Mutations in an antibody Fv designed against an Enterococcus DUF6980 protein

The starting design was an antibody Fv that sat against helices and loops of a DUF6980 domain-containing protein from Enterococcus, held mainly by its heavy chain. All structures and outcomes described here were computed, and none was measured.

Target sequence: MTDKYCCIQFEKFVTNSKNEFINTNKLIYHDERFDEYGIIIHDGGQSYITITHCPWTGEKLPESKKDQWFDELEKLGFEDPISEYEEIPEEYKSAKWMKSKNK

Starting design: VH: QVQLVQSGAEVKKPGSSVKVSCKASGGTFSNLAFSWVRQAPGQGLEWMGGIILVFNIINYAQKFQGRVTITADESTSTAYMELSSLRSEDTAVYYCARLYIGRKTYLLDVWGKGTTVTVSS VL: QSVLTQPPSVSAAPGQKVTISCSGSSSNIGSNKVSWYQQLPGTAPKLLIYDNNKRPSGIPDRFSGSKSGTSATLGITGLQTGDEADYYCGTYDPRRSLTLVFGGGTKLTVL

Structure prediction before any mutation:
Amino acid sequence: MTDKYCCIQFEKFVTNSKNEFINTNKLIYHDERFDEYGIIIHDGGQSYITITHCPWTGEKLPESKKDQWFDELEKLGFEDPISEYEEIPEEYKSAKWMKSKNK
Amino acid sequence: QVQLVQSGAEVKKPGSSVKVSCKASGGTFSNLAFSWVRQAPGQGLEWMGGIILVFNIINYAQKFQGRVTITADESTSTAYMELSSLRSEDTAVYYCARLYIGRKTYLLDVWGKGTTVTVSS
Amino acid sequence: QSVLTQPPSVSAAPGQKVTISCSGSSSNIGSNKVSWYQQLPGTAPKLLIYDNNKRPSGIPDRFSGSKSGTSATLGITGLQTGDEADYYCGTYDPRRSLTLVFGGGTKLTVL
């Protein structure tokens, strides 16, 4: 286990940057806004397959917070937060909205 | 609301490429997402891929990987789909549609009228 | 083969009702919301039902949707000749690169 991830192998291959999808030495995408993980499909785009467990240790990863992101924004009056993206609170555009929510 | 205007019909030879445009009006273009869907004569709908502009995400259907390129141009509010190495089987109507993304849902709520692409020798 | 299975055709007389089924799996319909699209002859598809059972503005209430388990159903009552169209179910499947998947379509004939 490392300070941030379940193991050294996971940490070696993970990226939080979509710019690294072309780097074949990166295998895992971490979307920090949703705390969601996926295996990168190196297809020239940004496709990935969502995973729930570490491929090396079998440990369960945090559950994706994507549903909660939509739920909270709906409660704040944003029924279509993608089309209203400039208007949503700034903390929802990064991992900041989760900082007080250890779930 | 959002309206989508597609480029006109195209006749292409096998082995060439086609680039179909989809001009959006209404809404803020950089907040839109789009899908490309084709329909061969007498056949059903087939998702080709899409783009989520605000997240800079382009996804391709596995069947079309390597032949399809999806792009957008904010300065003209236009999304594009380019299909290369055309074959007669690529003869179809090509639709752009606005992709709505929500909790456990992806759907297409606004559709262009379609662009007929005919591939023949 | 389509990931979502629909009957290729259904028919009924004007004024009658019809249902159109859409069968999928636990990873698509079972876990995600279903949409339905109507394609009138010679036109682009349009959204008919979203979130399993909700109607966009302008869609009459004789169109309804439901979902149970890994299957969804479109219901149409008070059939009109203008309902003659192709109907498609759609959803997404996260295990397939976050793609939209469609059923094969159902041709409704109003006789």
């Amino acid at each position: 286990m490392t300070d941030k991830y379940c193991c050294i192998q996971f940490e070696k291959f993970v990226t939080n940057s979509k710019n690294e999808f072309i780097n074949t030495n990166k295998l895992i995408y971490h979307d920090e806004r949703f705390d969601e993980y996926g295996i990168i499909i190196h297809d020239g785009g940004q496709s990935y397959i969502t995973i729930t467990h570490c491929p090396w240790t079998g440990e369960k990863l945090p559950e994706s917070k994507k549903d909660q992101w939509f739920d909270e924004l709906e409660k704040l009056g944003f029924e279509d937060p993608i089309s209203e993206y400039e208007e949503i609170p700034e903390e929802y555009k990064s991992a900041k909205w989760m900082k007080s929510k250890n779930k | 609301q959002v309206q989508l205007v597609q480029s006109g019909a195209e006749v292409k030879k096998p082995g060439s490429s086609v680039k179909v445009s989809c001009k959006a009006s209404g809404g803020t273009f950089s907040n839109l997402a789009f899908s490309w869907v084709r329909q061969a004569p007498g056949q059903g709908l087939e998702w080709m891929g899409g783009i989520i502009l605000v997240f800079n995400i382009i996804n391709y259907a596995q069947k079309f990987q390597g032949r399809v390129t999806i792009t957008a141009d904010e300065s003209t509010s236009t999304a594009y789909m380019e299909l290369s190495s055309l074959r007669s089987e690529d003869t179809a109507v090509y639709y752009c549609a606005r992709l709505y993304i929500g909790r456990k849902t992806y759907l297409l709520d606004v559709w262009g009228k379609g662009t007929t692409v005919t591939v023949s020798s | 083969q389509s990931v979502l299975t629909q009957p290729p055709s259904v028919s009924a007389a004007p004024g009658q009702k019809v249902t159109i089924s859409c069968s999928g799996s636990s990873s698509n319909i079972g876990s995600n919301k279903v949409s339905w699209y109507q394609q009138l002859p010679g036109t682009a598809p349009k959204l008919l039902i979203y979130d399993n059972n909700k109607r966009p503005s302008g869609i009459p209430d004789r169109f309804s949707g439901s979902k149970s388990g890994t299957s969804a159903t479109l219901g149409i009552t008070g059939l009109q000749t203008g309902d003659e169209a192709d109907y498609y179910c759609g959803t997404y499947d996260p295990r397939r690169s976050l793609t939209l998947v469609f059923g094969g379509g159902t041709k409704l004939t109003v006789l």

Heavy- and light-chain residues carry the prefixes H: and L:, target residues carry none, and numbering is sequential along each chain. In CDR-H1, H:Asn31 hydrogen-bonded to Ser83 and Glu86. CDR-H2 laid H:Val54 and H:Phe55 against Ile82 and made backbone hydrogen bonds to Lys18 and Gln46. CDR-H3 faced acidic residues, with salt bridges from H:Arg98 to Asp80, H:Arg103 to Asp71 and H:Lys104 to Asp67.

Trial 1 made the mutation H:R103W in CDR-H3, where the arginine lay against the helical Asp67 and Asp71 and paired with the latter. The variant was predicted to be a far weaker binder than the starting design and could not be placed reliably on the target. Tryptophan is bulky and neutral, so it probably could not stand in for a positive charge beside these carboxylates.

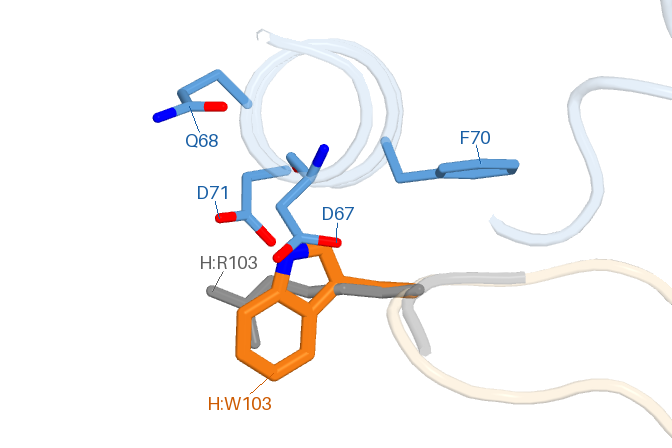
H:R103W laid onto the earlier pose near Asp67, Phe70 and Asp71, with the old side chain gray, the new one orange and target residues blue. Only one of the repeated predictions is pictured each time, with dashes for its possible hydrogen bonds; the text follows the consensus of the predictions, so the two can differ.

Trial 2 introduced H:Y100L, also in CDR-H3. The tyrosine rested on Asp80 and hydrogen-bonded to the backbone of Glu79. The predicted outcome was a large loss of binding, and no dependable pose emerged. Leucine may have lacked the flat surface needed to cover this target loop.

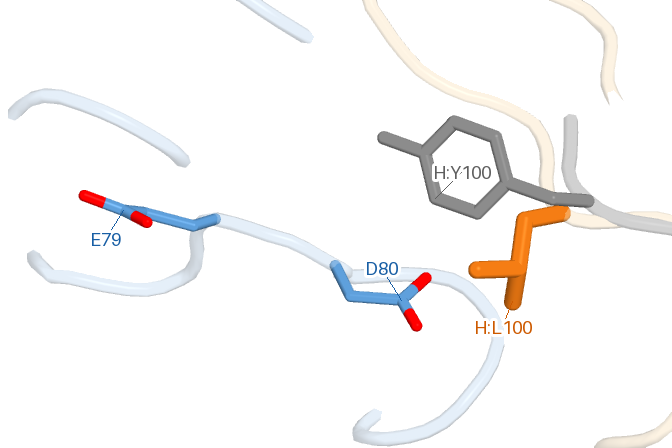
H:Y100L beside Glu79 and Asp80.

Trial 3 combined H:N56D and H:I57L in CDR-H2 with L:P94D in CDR-L3. H:Asn56 grazed Lys18 and Gln46, H:Ile57 sat firmly against both, and L:Pro94 had no steady contact. This variant was predicted to bind more avidly than the starting design and became the best design so far. H:Asp56 and H:Leu57 only brushed Lys18 and Gln46, while L:Asp94 lightly touched Thr50. An acid near Lys18 and a more flexible CDR-L3 could each have helped, but the contributions could not be separated.

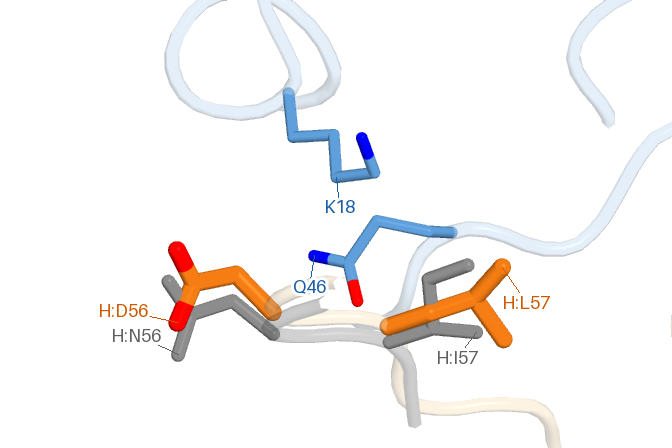
H:I57L and H:N56D beside Lys18 and Gln46.

Trial 4 tested H:Y100F. In the best design so far, the tyrosine still rested on Asp80 but no longer bonded to Glu79. Predicted binding held steady, and the mutation was not kept. Phenylalanine covered Asp80 in the same way. Together with the leucine result, this suggested that the ring mattered more than the hydroxyl.

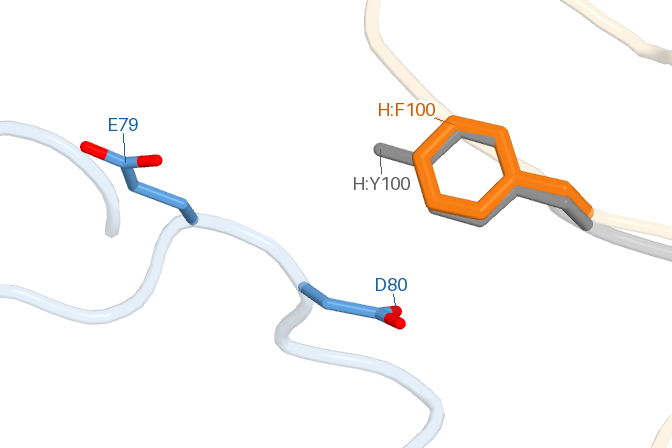
H:Y100F beside Glu79 and Asp80.

Trial 5 made H:R103E, replacing an arginine that now touched Phe70 as well as Asp67 and Asp71. The model made this a far weaker binder than the best design so far, with no trustworthy placement. Glutamate removed the salt bridge to Asp71 and probably added repulsion, again pointing to a need for positive charge.

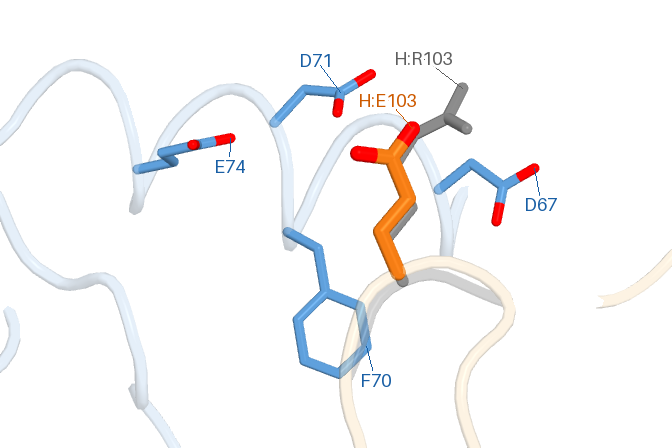
H:R103E laid onto the earlier pose near Asp67, Phe70, Asp71 and Glu74.

Trial 6 combined H:R98Q, H:Y100W and L:S97G. H:Arg98 formed a salt bridge with Asp80, H:Tyr100 leaned on the same residue, and L:Ser97 lay against the strand residue Tyr48 and hydrogen-bonded to its backbone. The computed result was a large loss of binding. H:Trp100 kept the Asp80 contact and added a hydrogen bond, but H:Gln98 lost steady contact, L:Gly97 only skimmed Tyr48, and L:Arg96 left Ile41. The lost charge pair and strand contacts plausibly outweighed the new bond, though no mutation was isolated.

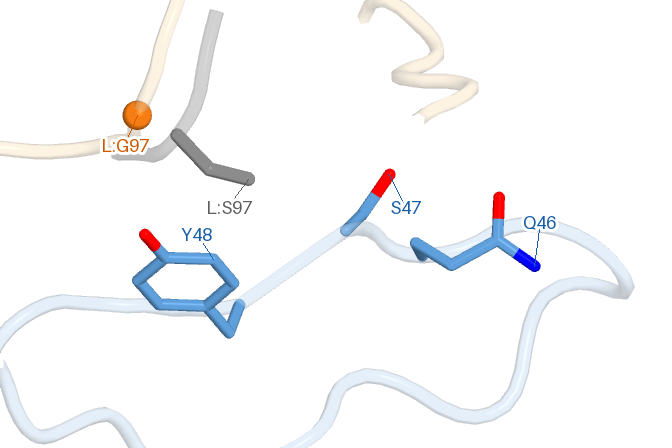
L:S97G beside Gln46, Ser47 and Tyr48.

Trial 7 brought together H:F55Y, H:R103V and H:Y106N. H:Phe55 nestled against Arg33, Phe34 and Ile82, with its backbone bonded to Lys18. H:Arg103 paired with Asp71, and H:Tyr106 hydrogen-bonded to Lys66. The variant was expected to bind far less avidly than the best design so far and gave no reliable pose. Removal of the arginine fitted the earlier losses at that position, but the other mutations may also have contributed.

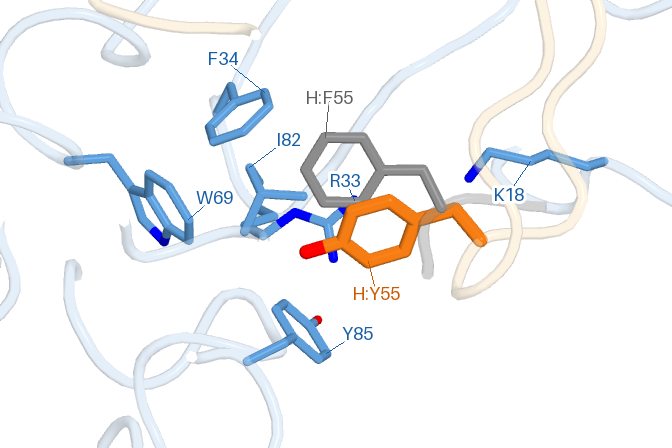
H:F55Y laid onto the earlier pose near Lys18, Arg33, Phe34, Trp69, Ile82 and Tyr85.

Trial 8 made H:F55V alone, at the CDR-H2 ring lodged against Arg33, Phe34 and Ile82. Predicted binding deteriorated sharply, and the complex could not be modelled with confidence. Valine is hydrophobic but was probably too short to reach across these residues.

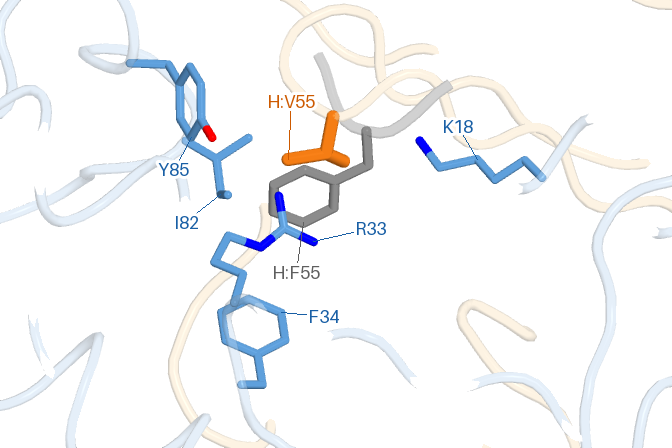
H:F55V among Lys18, Arg33, Phe34, Ile82 and Tyr85.

Trial 9 combined H:L57I, H:Y100F and H:L107Y. H:Leu57 brushed Lys18 and Gln46, H:Tyr100 rested on Asp80, and H:Leu107 in CDR-H3 had no steady contact. The variant was predicted to be comparable to the best design so far and was not kept. H:Ile57 regained its closer fit, H:Phe100 stayed on Asp80, and H:Tyr107 remained clear of the target. Meanwhile, H:Phe55 lost Phe34 and H:Asn59 no longer lay against Ser47, so gains and losses may have cancelled.

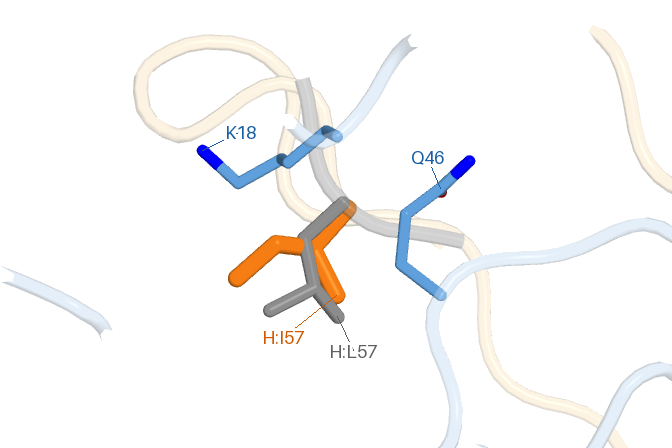
H:L57I beside Lys18 and Gln46.

Trial 10 introduced H:I58E in CDR-H2, where the isoleucine's backbone hydrogen-bonded to Gln46. The predicted outcome was a loss of binding. Glutamate touched Gln46 without those bonds, and H:Arg103 and L:Arg96 lost contact with Phe70 and Ile41, respectively. New hydrogen bonds from H:Asp56 to Lys18 and H:Gln65 to Asp43 apparently did not compensate. The isoleucine may have served to hold its backbone in position for pairing.

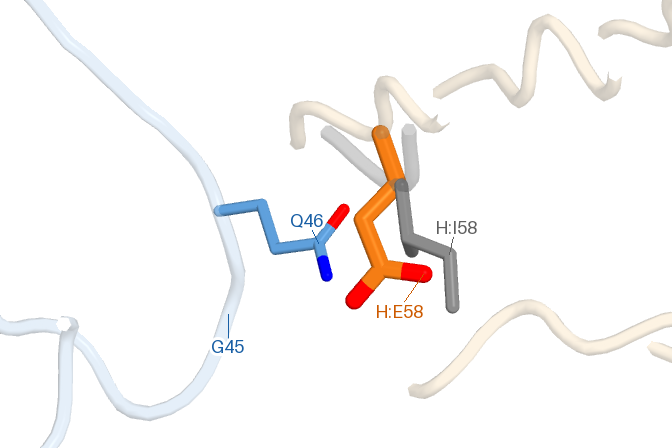
H:I58E beside Gly45 and Gln46.

Trial 11 tested H:L107Y alone, replacing a leucine with no steady target contact. The variant was predicted to bind more avidly and became the best design so far. The tyrosine made no steady contact either, while H:Asn59 lost a hydrogen bond to Ser47 and L:Arg96 left Ile41. The contacts did not explain the gain. An effect on the shape of CDR-H3 was possible, although no gain had appeared alongside the other mutations of trial 9.

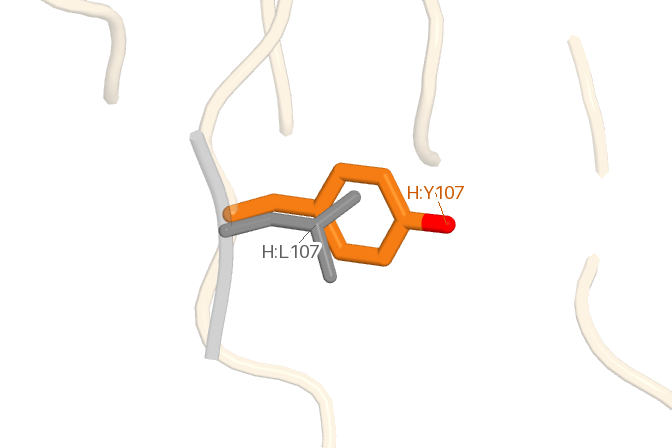
H:L107Y, with no target residue close enough to be drawn.

Trial 12 combined H:N31P, H:N59T and H:G102S. H:Asn31 hydrogen-bonded to the Ser83 backbone and to Glu86, H:Asn59 lay against Ser47, and H:Gly102 grazed Phe70. Predicted binding deteriorated. H:Pro31 still touched Ser83 but made neither hydrogen bond, H:Thr59 stayed on Ser47, and H:Ser102 brushed Phe70 and Glu79. CDR-H2 gained contacts with Trp69, Lys18 and Gln46. Proline's inability to donate hydrogen bonds was a plausible cause of the decline, but it was not tested separately.

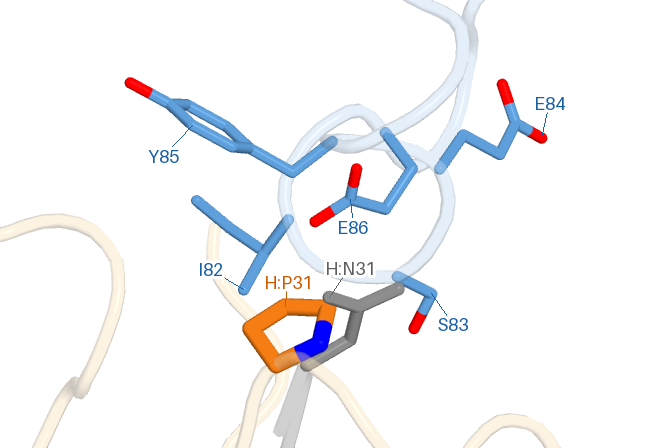
H:N31P beside Ile82, Ser83, Glu84, Tyr85 and Glu86.

Trial 13 made H:V54W in CDR-H2, where the valine fitted against Ile82 and Tyr85. The variant was modelled as a far weaker binder than the best design so far and had no credible pose. The indole was probably too large for the space that valine occupied.

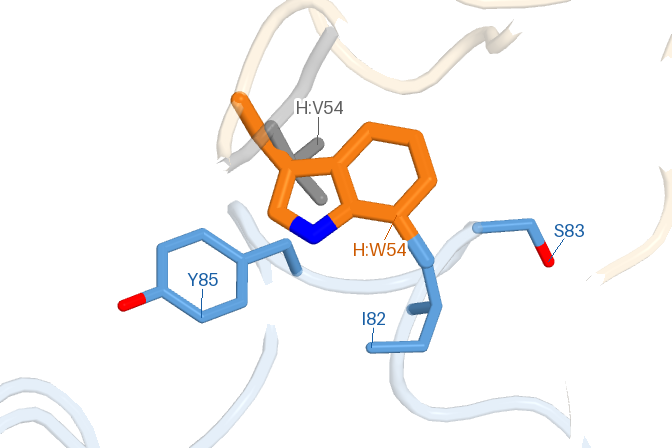
H:V54W beside Ile82, Ser83 and Tyr85.

Trial 14 introduced L:R95S in CDR-L3, where the arginine hydrogen-bonded through its backbone to the strand residue Thr50. The computed outcome was a loss of binding. Serine kept the backbone-to-backbone bond but lost the additional hydrogen bond to Thr50, while L:Arg96 regained Ile41. Arginine may have supported a better backbone alignment, or its charge may have suited this acidic target.

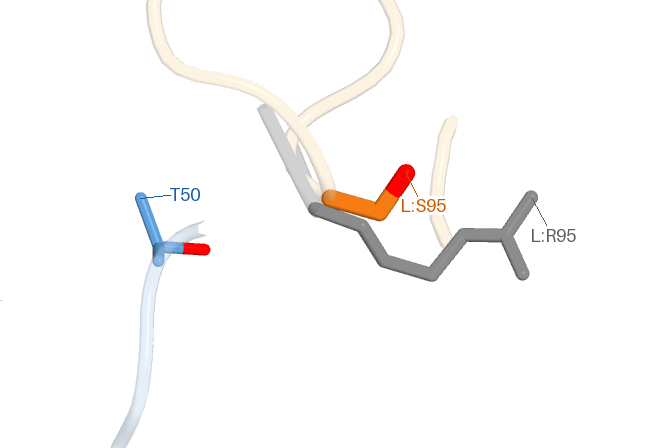
L:R95S beside Thr50.

Trial 15 combined H:F55M, H:Y100H and L:S97G, replacing the ring against Arg33, Phe34 and Ile82, the ring on Asp80, and the serine bonded to Tyr48. The variant was expected to bind far less avidly than the best design so far. H:Met55 kept Arg33 and Phe34 but lost Ile82 and the bond to Lys18. H:His100 and L:Gly97 only skimmed their partners, and L:Arg95 lost its bonds to Thr50. With several sites loosened at once, no single mutation could be blamed.

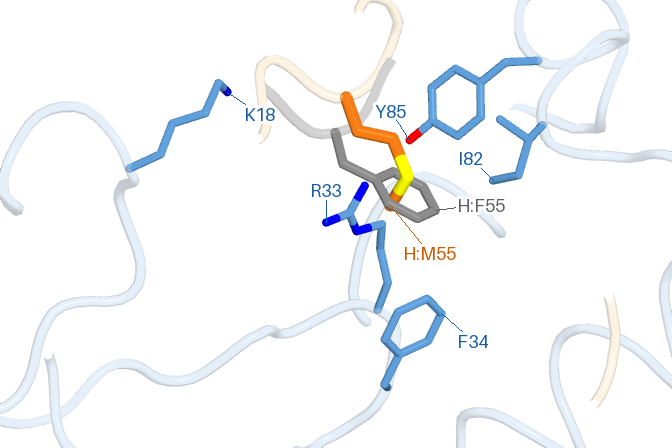
H:F55M among Lys18, Arg33, Phe34, Ile82 and Tyr85.

Trial 16 made L:R95P at the residue whose backbone paired with Thr50. Predicted binding fell steeply, and no reliable complex was obtained. Proline lacks an amide hydrogen and restricts the backbone, so it probably disrupted the pairing that serine had partly preserved.

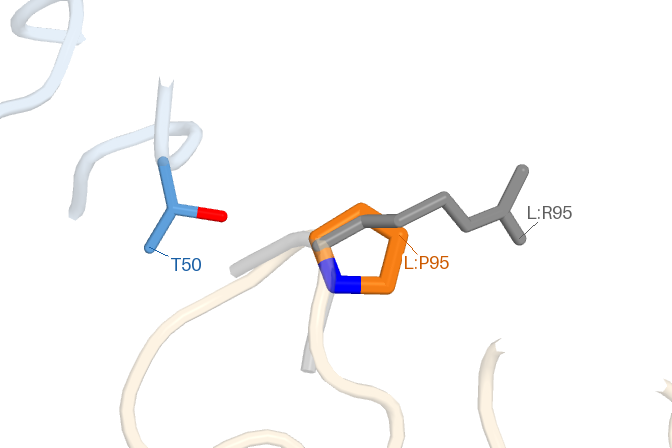
L:R95P laid onto the earlier pose near Thr50.

The best design overall came from trial 11 and carried H:N56D, H:I57L, H:L107Y and L:P94D. It was predicted to bind better than the starting design, and its interface was modelled with moderate confidence.

Final design: VH: QVQLVQSGAEVKKPGSSVKVSCKASGGTFSNLAFSWVRQAPGQGLEWMGGIILVFDLINYAQKFQGRVTITADESTSTAYMELSSLRSEDTAVYYCARLYIGRKTYYLDVWGKGTTVTVSS VL: QSVLTQPPSVSAAPGQKVTISCSGSSSNIGSNKVSWYQQLPGTAPKLLIYDNNKRPSGIPDRFSGSKSGTSATLGITGLQTGDEADYYCGTYDDRRSLTLVFGGGTKLTVL

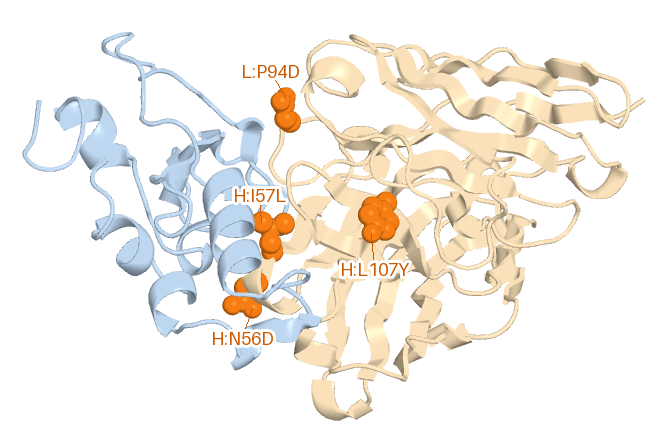
The whole final complex, with the target pale blue, the binder pale orange and side chains that differ from the start as orange spheres.

Overall, the predictions favored positive charge against the target's acidic helix, with H:Arg103 at Asp71 and H:Lys104, which was never varied, at Asp67. They favored tyrosine or phenylalanine at H:100 over Asp80, phenylalanine at H:55 against Arg33, Phe34 and Ile82, and a compact hydrophobic residue at H:54. They also favored preserving the backbone hydrogen bonds from H:Ile58 to Gln46 and L:Arg95 to Thr50 and, on evidence from combined mutations only, the polar contacts of H:Asn31 and L:Ser97. Tyrosine at H:107 was preferred without touching the target. The changes to avoid, by the same predictions, were a neutral or acidic residue at H:103, a smaller aliphatic residue at H:55 or H:100, great bulk at H:54, glutamate at H:58, and serine or especially proline at L:95.